The starting design is a nanobody set against a largely helical face of CutA, a bacterial divalent-cation tolerance protein. Binding effects here are read from computed structures of the complex, and nothing is measured.

Target: MDLRWVYITVGSKEEARRIGKVLVTSKLVACVNIFDRMNSIYYWDGKLQDDTEAVLIAKTTRERLPEVFEAVKQQHGYEIPCMISLPIMEGFDPFLKWIEKEVEPG

Starting nanobody: QVQLVETGGGLVQAGGSLRLSCAASGNLDYLIEIGWFRQAPGKQRELVAAIIVGGILEYADSVKGRFTISRDNTKGSVYLQMNSLKPEDTAVYYCAADLVDEGDDVVRYWGRGTQVTVSS

Computed backbone of the complex, before any changes:
């Protein structure tokens, strides 16, 4: 199994919920988790930024990543949205198999 | 609210072609999928082709290789190019769109449909 944990930042909890529903109902991801009121601190053009955002975490397969990134890009208001993935190295086997099954093509 | 309007239906002989158009208006943010269903007399409505968010295309087995779905992002229109038509393709064709609305509900919208009749 080649599973991915996907980290996405979104401007608001409401936007994150809607994007999450799109991803799950389209079978692009097995599930999402949403955390609100996340502080983003970083430099942009030499100026310190301090933004309040939400986090959307998705679980899917490597094969689905291109479609997930494209779907989020289509929905996201940012020019360069934070979208990264990490490999899921191990986990509870029934849950890992469930992820794979939920995003299988047709 | 979303409104979908189909055009391009009609009468055509077997082996011919038609191009259906679906004009979508209203708020299409958070689109899950958009595409075409059909319903022949006495039959259940069935999926023909859809464009799923992220760029995935789906086709019914009965139309693969003969029908092509596409979308013009500049005009917001969805098209179904139907080639090598058969009498069994005779049906009312409906445009449909699934999205997450502002109330966070998954909602499907339907057009009124356009008749396609394929004669022997």
């Amino acid at each position: 199994m080649d599973l991915r944990w996907v980290y996405i930042t979104v401007g608001s909890k409401e936007e994150a919920r809607r994007i999450g529903k799109v991803l799950v109902t389209s079978k692009l991801v097995a599930c999402v988790n949403i955390f609100d009121r996340m502080n983003s601190i970083y430099y942009w053009d030499g100026k310190l930024q301090d933004d309040t955002e939400a986090v959307l975490i998705a679980k899917t397969t490597r094969e689905r990543l291109p479609e997930v990134f494209e779907a989020v890009k289509q929905q996201h208001g940012y020019e360069i949205p934070c979208m990264i993935s990490l490999p899921i190295m191990e986990g509870f086997d029934p849950f890992l198999k469930w992820i794979e099954k939920e995003v299988e093509p047709g | 609210q979303v409104q979908l309007v189909e055009t391009g239906g009609g009468l055509v002989q077997a082996g011919g072609s038609l191009r259906l158009s679906c004009a979508a208006s209203g708020n299409l943010d958070y689109l899950i999928e958009i595409g075409w269903f059909r319903q022949a007399p006495g039959k259940q409505r069935e999926l023909v082709a859809a464009i799923i968010v992220g760029g995935i295309l789906e086709y019914a087995d009965s139309v693969k290789g003969r029908f092509t779905i596409s979308r013009d992002n500049t005009k917001g229109s969805v098209y179904l190019q139907m080639n090598s038509l058969k009498p069994e393709d005779t049906a009312v064709y409906y445009c449909a769109a699934d999205l997450v609305d502002e109330g966070d509900d998954v909602v499907r919208y339907w057009g009124r449909g356009t008749q396609v009749t394929v004669s022997s």

Numbering is sequential along each chain, not by an antibody scheme. In the nanobody's CDR1, Tyr30 lies against CutA's Glu15, Arg18, Ile19 and Gln75, and Ile32 against Val22, Thr25 and Ser26. CDR2 reaches Val22, Ser26, Glu67 and Ala71, while CDR3 meets Arg17, Arg18 and Lys21. Each mutant is made from, and compared with, the best design so far: the template.

## Mutant 1

What happens to binding with Ile32 to Asn and Gly54 to Asn?

Prediction: It weakens. No reliable pose emerges. Polar Asn may suit CutA's Val22 less than Ile32 does, or may crowd CDR2 where Gly54 grazes Glu67, Glu70, Ala71 and Gln74.

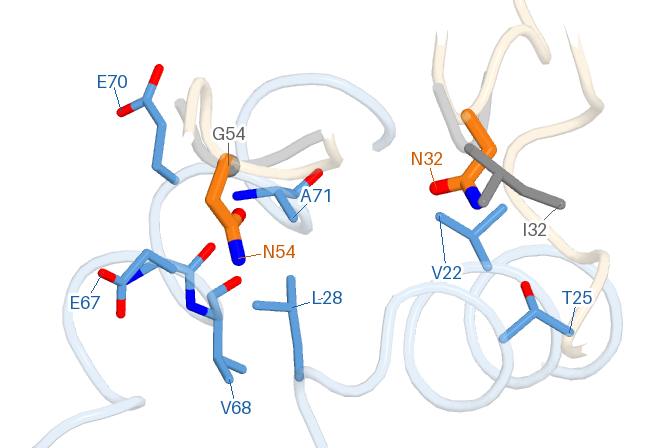
Ile32 to Asn and Gly54 to Asn, overlaid on the template's pose near CutA's Val22, Thr25 and Glu67, with old side chains gray, new ones orange and target residues blue. These views use one predicted model apiece and draw its polar contacts as dashes; only those that persist from model to model count as bonds in the text.

## Mutant 2

Verdict on Ile56 to Tyr with Val100 to Leu?

Prediction: Detrimental. In the template, CDR2's Ile56 rests on CutA's Glu67, and CDR3's Val100 on Arg18 and Lys21. Both replacements are larger and may not fit, though the uncertain pose implicates neither in particular.

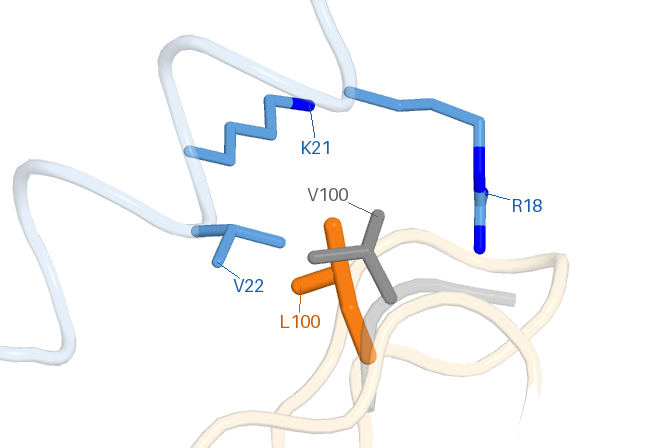
Val100 to Leu beside CutA's Arg18, Lys21 and Val22.

## Mutant 3

Does Ile32 to Thr bind more or less avidly than the template?

Prediction: Less avidly. The mutant cannot be placed with confidence. Thr keeps the branched shape but is shorter and carries a hydroxyl, so it probably covers CutA's Val22, Thr25 and Ser26 less well.

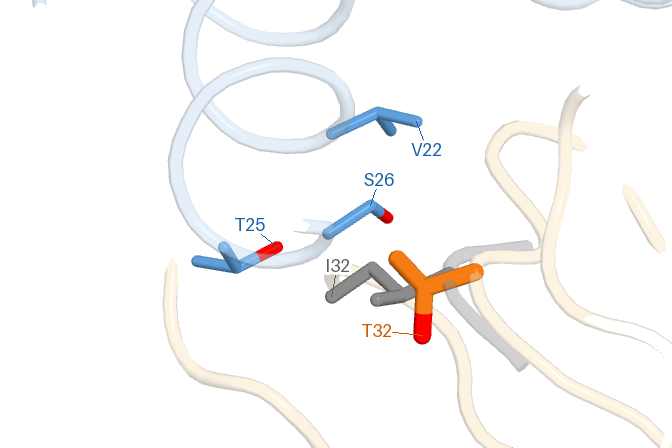
Ile32 to Thr beside CutA's Val22, Thr25 and Ser26.

## Mutant 4

How do Leu31 to Gly and Ile52 to Asn change affinity?

Prediction: They probably lower it. CDR1's Leu31 only brushes CutA's Val22 and Gln75, while CDR2's Ile52 leans on Ser26. Without them no dependable pose is found, perhaps because these hydrophobic side chains also brace their loops.

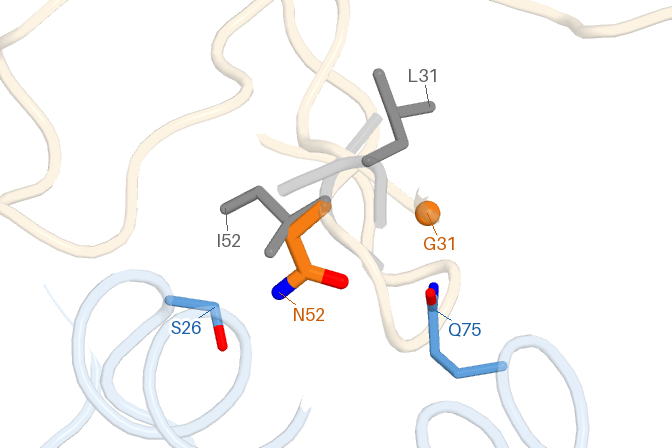
Leu31 to Gly and Ile52 to Asn, overlaid on the template's pose near CutA's Ser26 and Gln75.

## Mutant 5

Is Asp29 to Lys with Asp104 to Gly an improvement or a regression?

Prediction: A large improvement. In CDR1, Lys29 lies against CutA's Gln75, which Asp29 hardly reached. In CDR3, Gly104 gives up salt bridges to Arg17 and Arg18 but keeps the backbone hydrogen bond to Lys21.

Backbone bonds to Arg18 form at Val100 and Asp101, replacing one at Glu102. Tyr30 loses its bond to Gln75, and Val53 its contact with Val22. Flexible glycine may let CDR3 settle better, though credit belongs to the pair. Both edits enter the template.

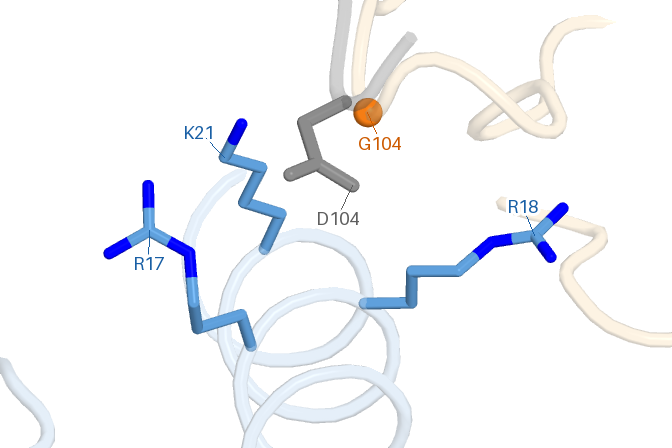
Asp104 to Gly beside CutA's Arg17, Arg18 and Lys21.

## Mutant 6

What happens to binding with Val53 to Gly and Ile56 to Asp?

Prediction: It gets much weaker. The pose becomes unreliable. Gly removes the CDR2 side chain resting on CutA's Ala71, and Asp brings a negative charge toward Glu67. Either could be costly.

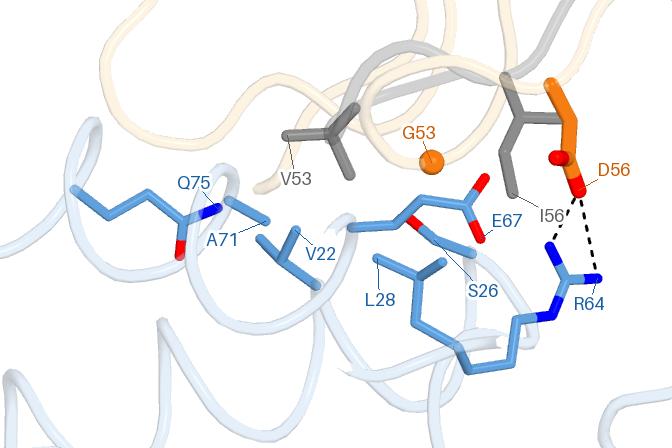
Val53 to Gly and Ile56 to Asp near CutA's Val22, Glu67 and Ala71.

## Mutant 7

Verdict on Ile56 to Tyr alone?

Prediction: Strongly detrimental. This edit is enough to leave the nanobody without a convincing pose. The spot beside CutA's Glu67 seems to suit a compact aliphatic side chain better than a long aromatic one.

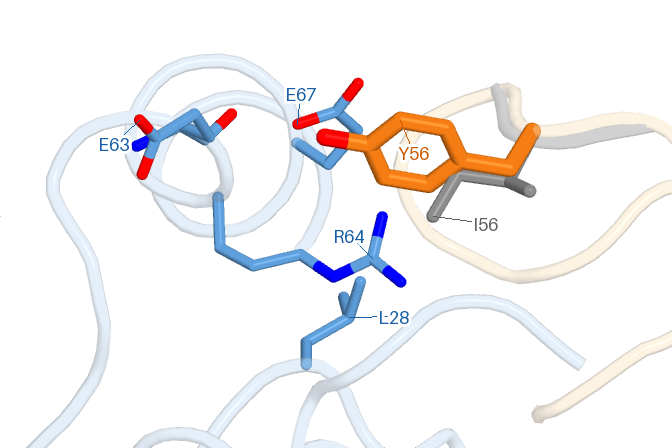
Ile56 to Tyr, overlaid on the template's pose near CutA's Leu28, Arg64 and Glu67.

## Mutant 8

Does Tyr30 to Val with Ile32 to Ser bind more or less avidly?

Prediction: Far less avidly. Tyr30 spans CutA's Arg18, Ile19 and Gln75, and Ile32 covers the patch around Val22. Shrinking both plausibly strips CDR1 of most of its packing, and no trustworthy pose remains.

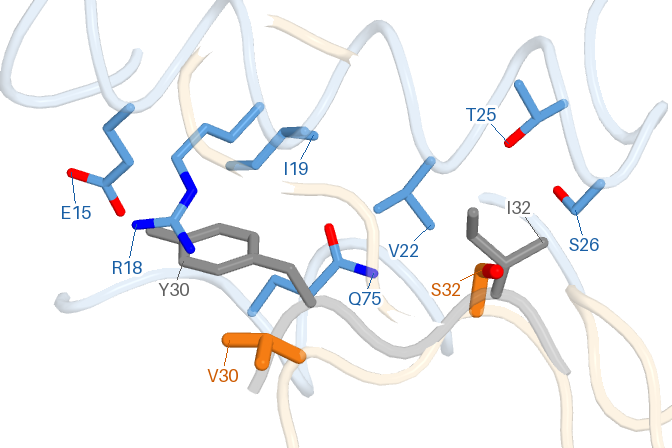
Tyr30 to Val and Ile32 to Ser, overlaid on the template's pose near CutA's Arg18, Ile19, Val22 and Gln75.

## Mutant 9

How does Val100 to Ser change affinity?

Prediction: It probably lowers it sharply. Val100 nestles against CutA's Arg18, Lys21 and Val22, and its backbone bonds to Arg18. Ser could make that bond too, so the loss of a dependable pose points to missing nonpolar contact. Even Arg and Lys offer hydrocarbon stems to pack against.

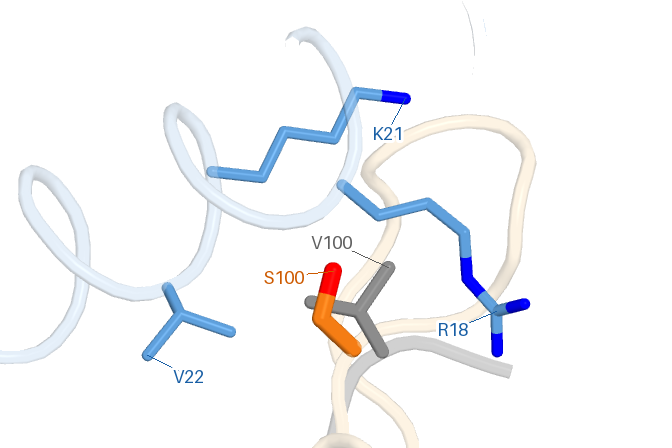
Val100 to Ser, overlaid on the template's pose near CutA's Arg18, Lys21 and Val22.

## Mutant 10

Is Gly54 to Ala with Glu102 to Asp an improvement or a regression?

Prediction: An improvement. Ala54's methyl meets CutA's Glu67 and Glu70, which Gly only skimmed. Asp102 makes a backbone hydrogen bond to Arg18, replacing those from Val100 and Asp101. Leu31 gains a backbone bond to Gln75, and Val53 regains Val22. The fit appears snugger, though the edits' shares cannot be separated. Both join the template.

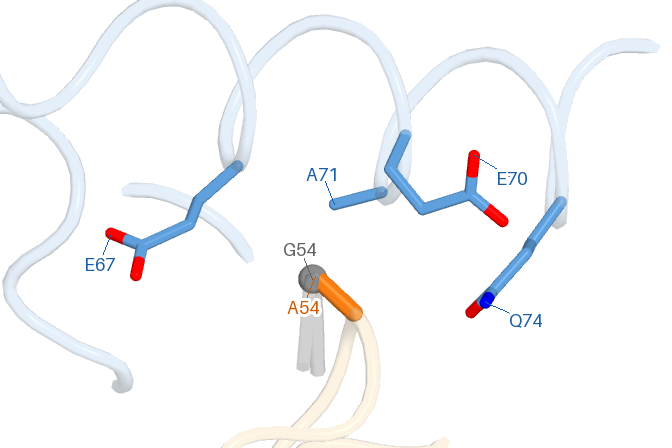
Gly54 to Ala beside CutA's Glu67, Glu70, Ala71 and Gln74.

## Mutant 11

What happens to binding with Ile32 to Val and Asp102 to Lys?

Prediction: It gets much weaker. Val32 still reaches CutA's Val22, Thr25 and Ser26. Lys102 loses the backbone bond to Arg18, although Val100 and Asp101 regain theirs. Repulsion between Lys102 and Arg18 is a plausible cause, but Val's smaller surface may also matter.

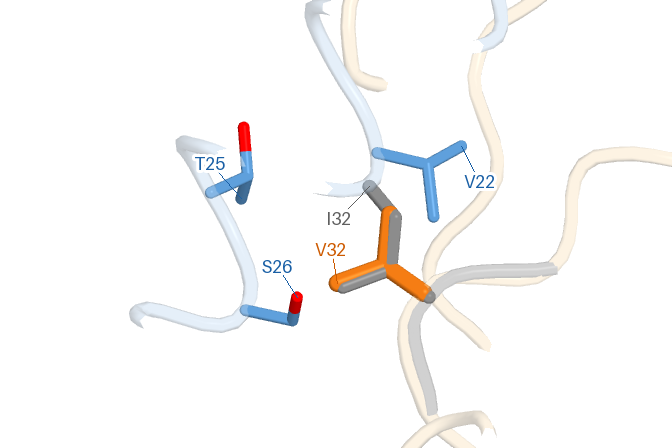
Ile32 to Val beside CutA's Val22, Thr25 and Ser26.

## Mutant 12

Verdict on Tyr30 to Lys with Val100 to Ile?

Prediction: Strongly detrimental. Both positions sit against CutA's Arg18. Lys swaps a broad ring for a positive charge there, while Ile adds bulk near Lys21 and Val22. With the pose in doubt, either could be responsible.

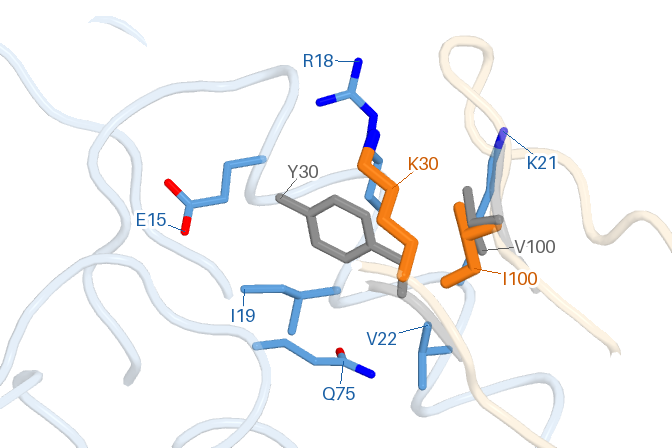
Tyr30 to Lys and Val100 to Ile, overlaid on the template's pose near CutA's Arg18, Ile19, Lys21 and Val22.

## Mutant 13

Does Ile32 to Met with Gly104 to Asn bind more or less avidly?

Prediction: Far less avidly. No clear placement emerges. Met is hydrophobic but lacks Ile's branched shape against CutA's Val22, and Asn may restrict the backbone that bonds to Lys21.

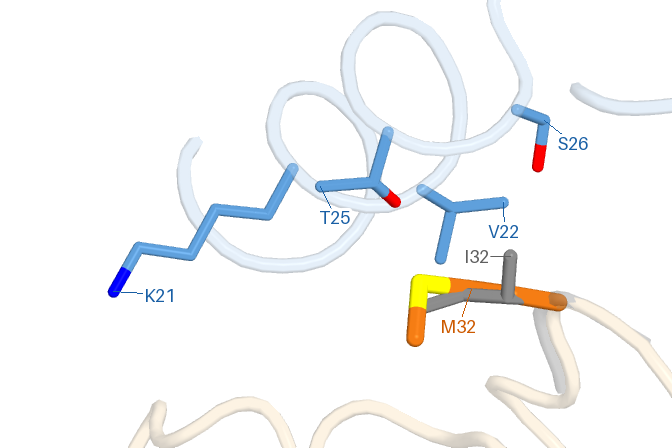
Ile32 to Met beside CutA's Lys21, Val22, Thr25 and Ser26.

## Mutant 14

How does Ala54 to Met change affinity?

Prediction: It probably lowers it greatly. Ala54 already touches CutA's Glu67 and Glu70, and Met yields no credible pose. There seems to be room for a methyl and little more.

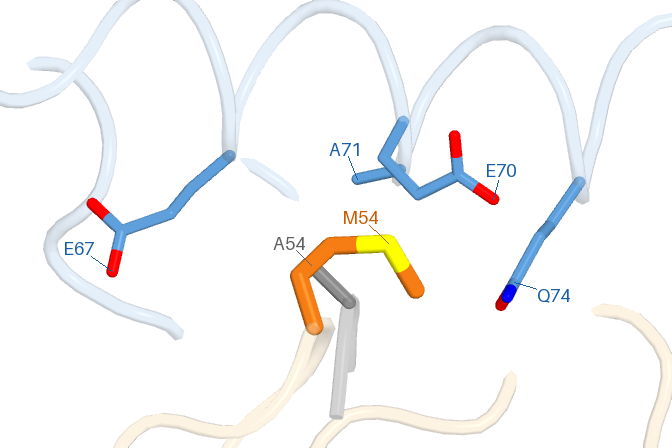
Ala54 to Met beside CutA's Glu67, Glu70, Ala71 and Gln74.

## Mutant 15

Is Val53 to Tyr an improvement or a regression?

Prediction: A large regression. Val53 tucks against CutA's Val22 and Ala71, both small and nonpolar. A phenol ring is probably too big for that space, and the pose becomes uncertain.

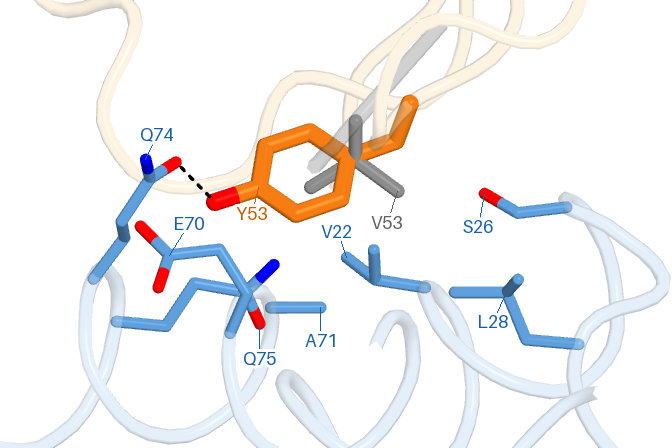
Val53 to Tyr near CutA's Val22, Leu28, Ala71 and Gln75.

## Mutant 16

What happens to binding with Asp98 to Leu?

Prediction: It improves. Asp98, in CDR3, has no lasting contact with CutA, and Leu98 only grazes Thr25. So light a touch hardly explains the gain; removing a charge at the interface's edge or steadying the loop might. Leu98 goes into the template.

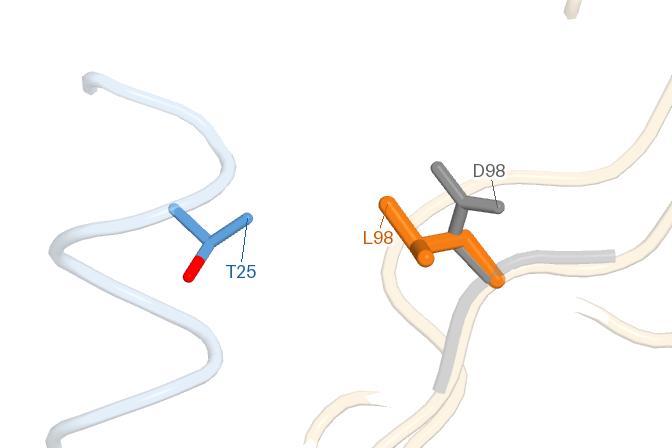
Asp98 to Leu beside CutA's Thr25.

## Mutant 17

Verdict on Ile32 to Pro?

Prediction: Strongly detrimental. Pro32 keeps CutA's Val22 and Thr25 but loses Ser26. Tyr30 picks up Val22 and Ile52 picks up Ser26, while the backbone bond to Arg18 shifts from Asp102 to Val100. Proline's short, rigid ring may distort CDR1 more than these contacts can repay.

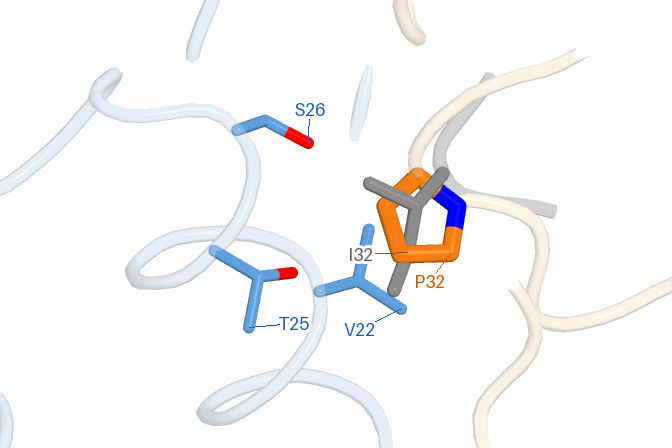
Ile32 to Pro beside CutA's Val22, Thr25 and Ser26.

## What CutA wants from a binder

The best design is mutant 16, carrying Asp29 to Lys, Gly54 to Ala, Asp98 to Leu, Glu102 to Asp and Asp104 to Gly. It is predicted to bind far better than the start, with moderate confidence in its interface.

Final nanobody: QVQLVETGGGLVQAGGSLRLSCAASGNLKYLIEIGWFRQAPGKQRELVAAIIVAGILEYADSVKGRFTISRDNTKGSVYLQMNSLKPEDTAVYYCAALLVDDGGDVVRYWGRGTQVTVSS

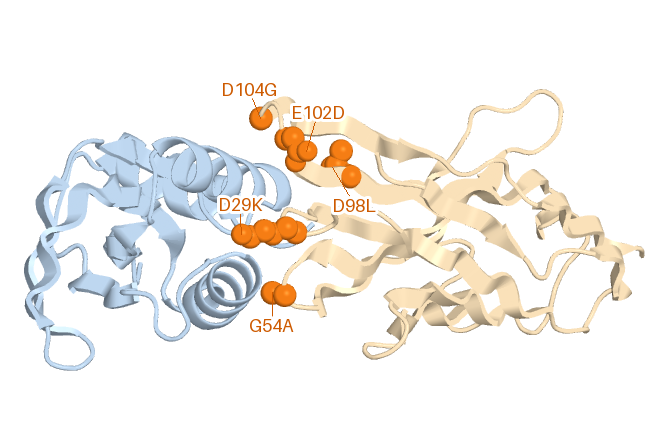
The whole final complex, with CutA pale blue, the nanobody pale orange and the side chains changed from the start as orange spheres.

The predictions favor closely sized, branched hydrophobic side chains at the center: Ile32 on CutA's Val22, Thr25 and Ser26, Val53 on Val22 and Ala71, Ile56 on Glu67, and Val100 on Arg18 and Lys21. Tyr30 supplies a broad ring against Arg18, Ile19 and Gln75, though it is only ever changed alongside another position.

Around that center, they favor Leu98 and, on evidence from paired edits, Lys29 by Gln75 and a small Ala54 by Glu67 and Glu70. CDR3 holds CutA through its backbone, with Asp101 and Asp102 bonding to Arg18 and Gly104 to Lys21; the starting salt bridges appear dispensable.

They disfavor bulky side chains at 53, 54 and 56, small polar ones at 32 and 100, and proline at 32. More tentatively, they also argue against placing a positive charge beside Arg18 or a negative one beside Glu67.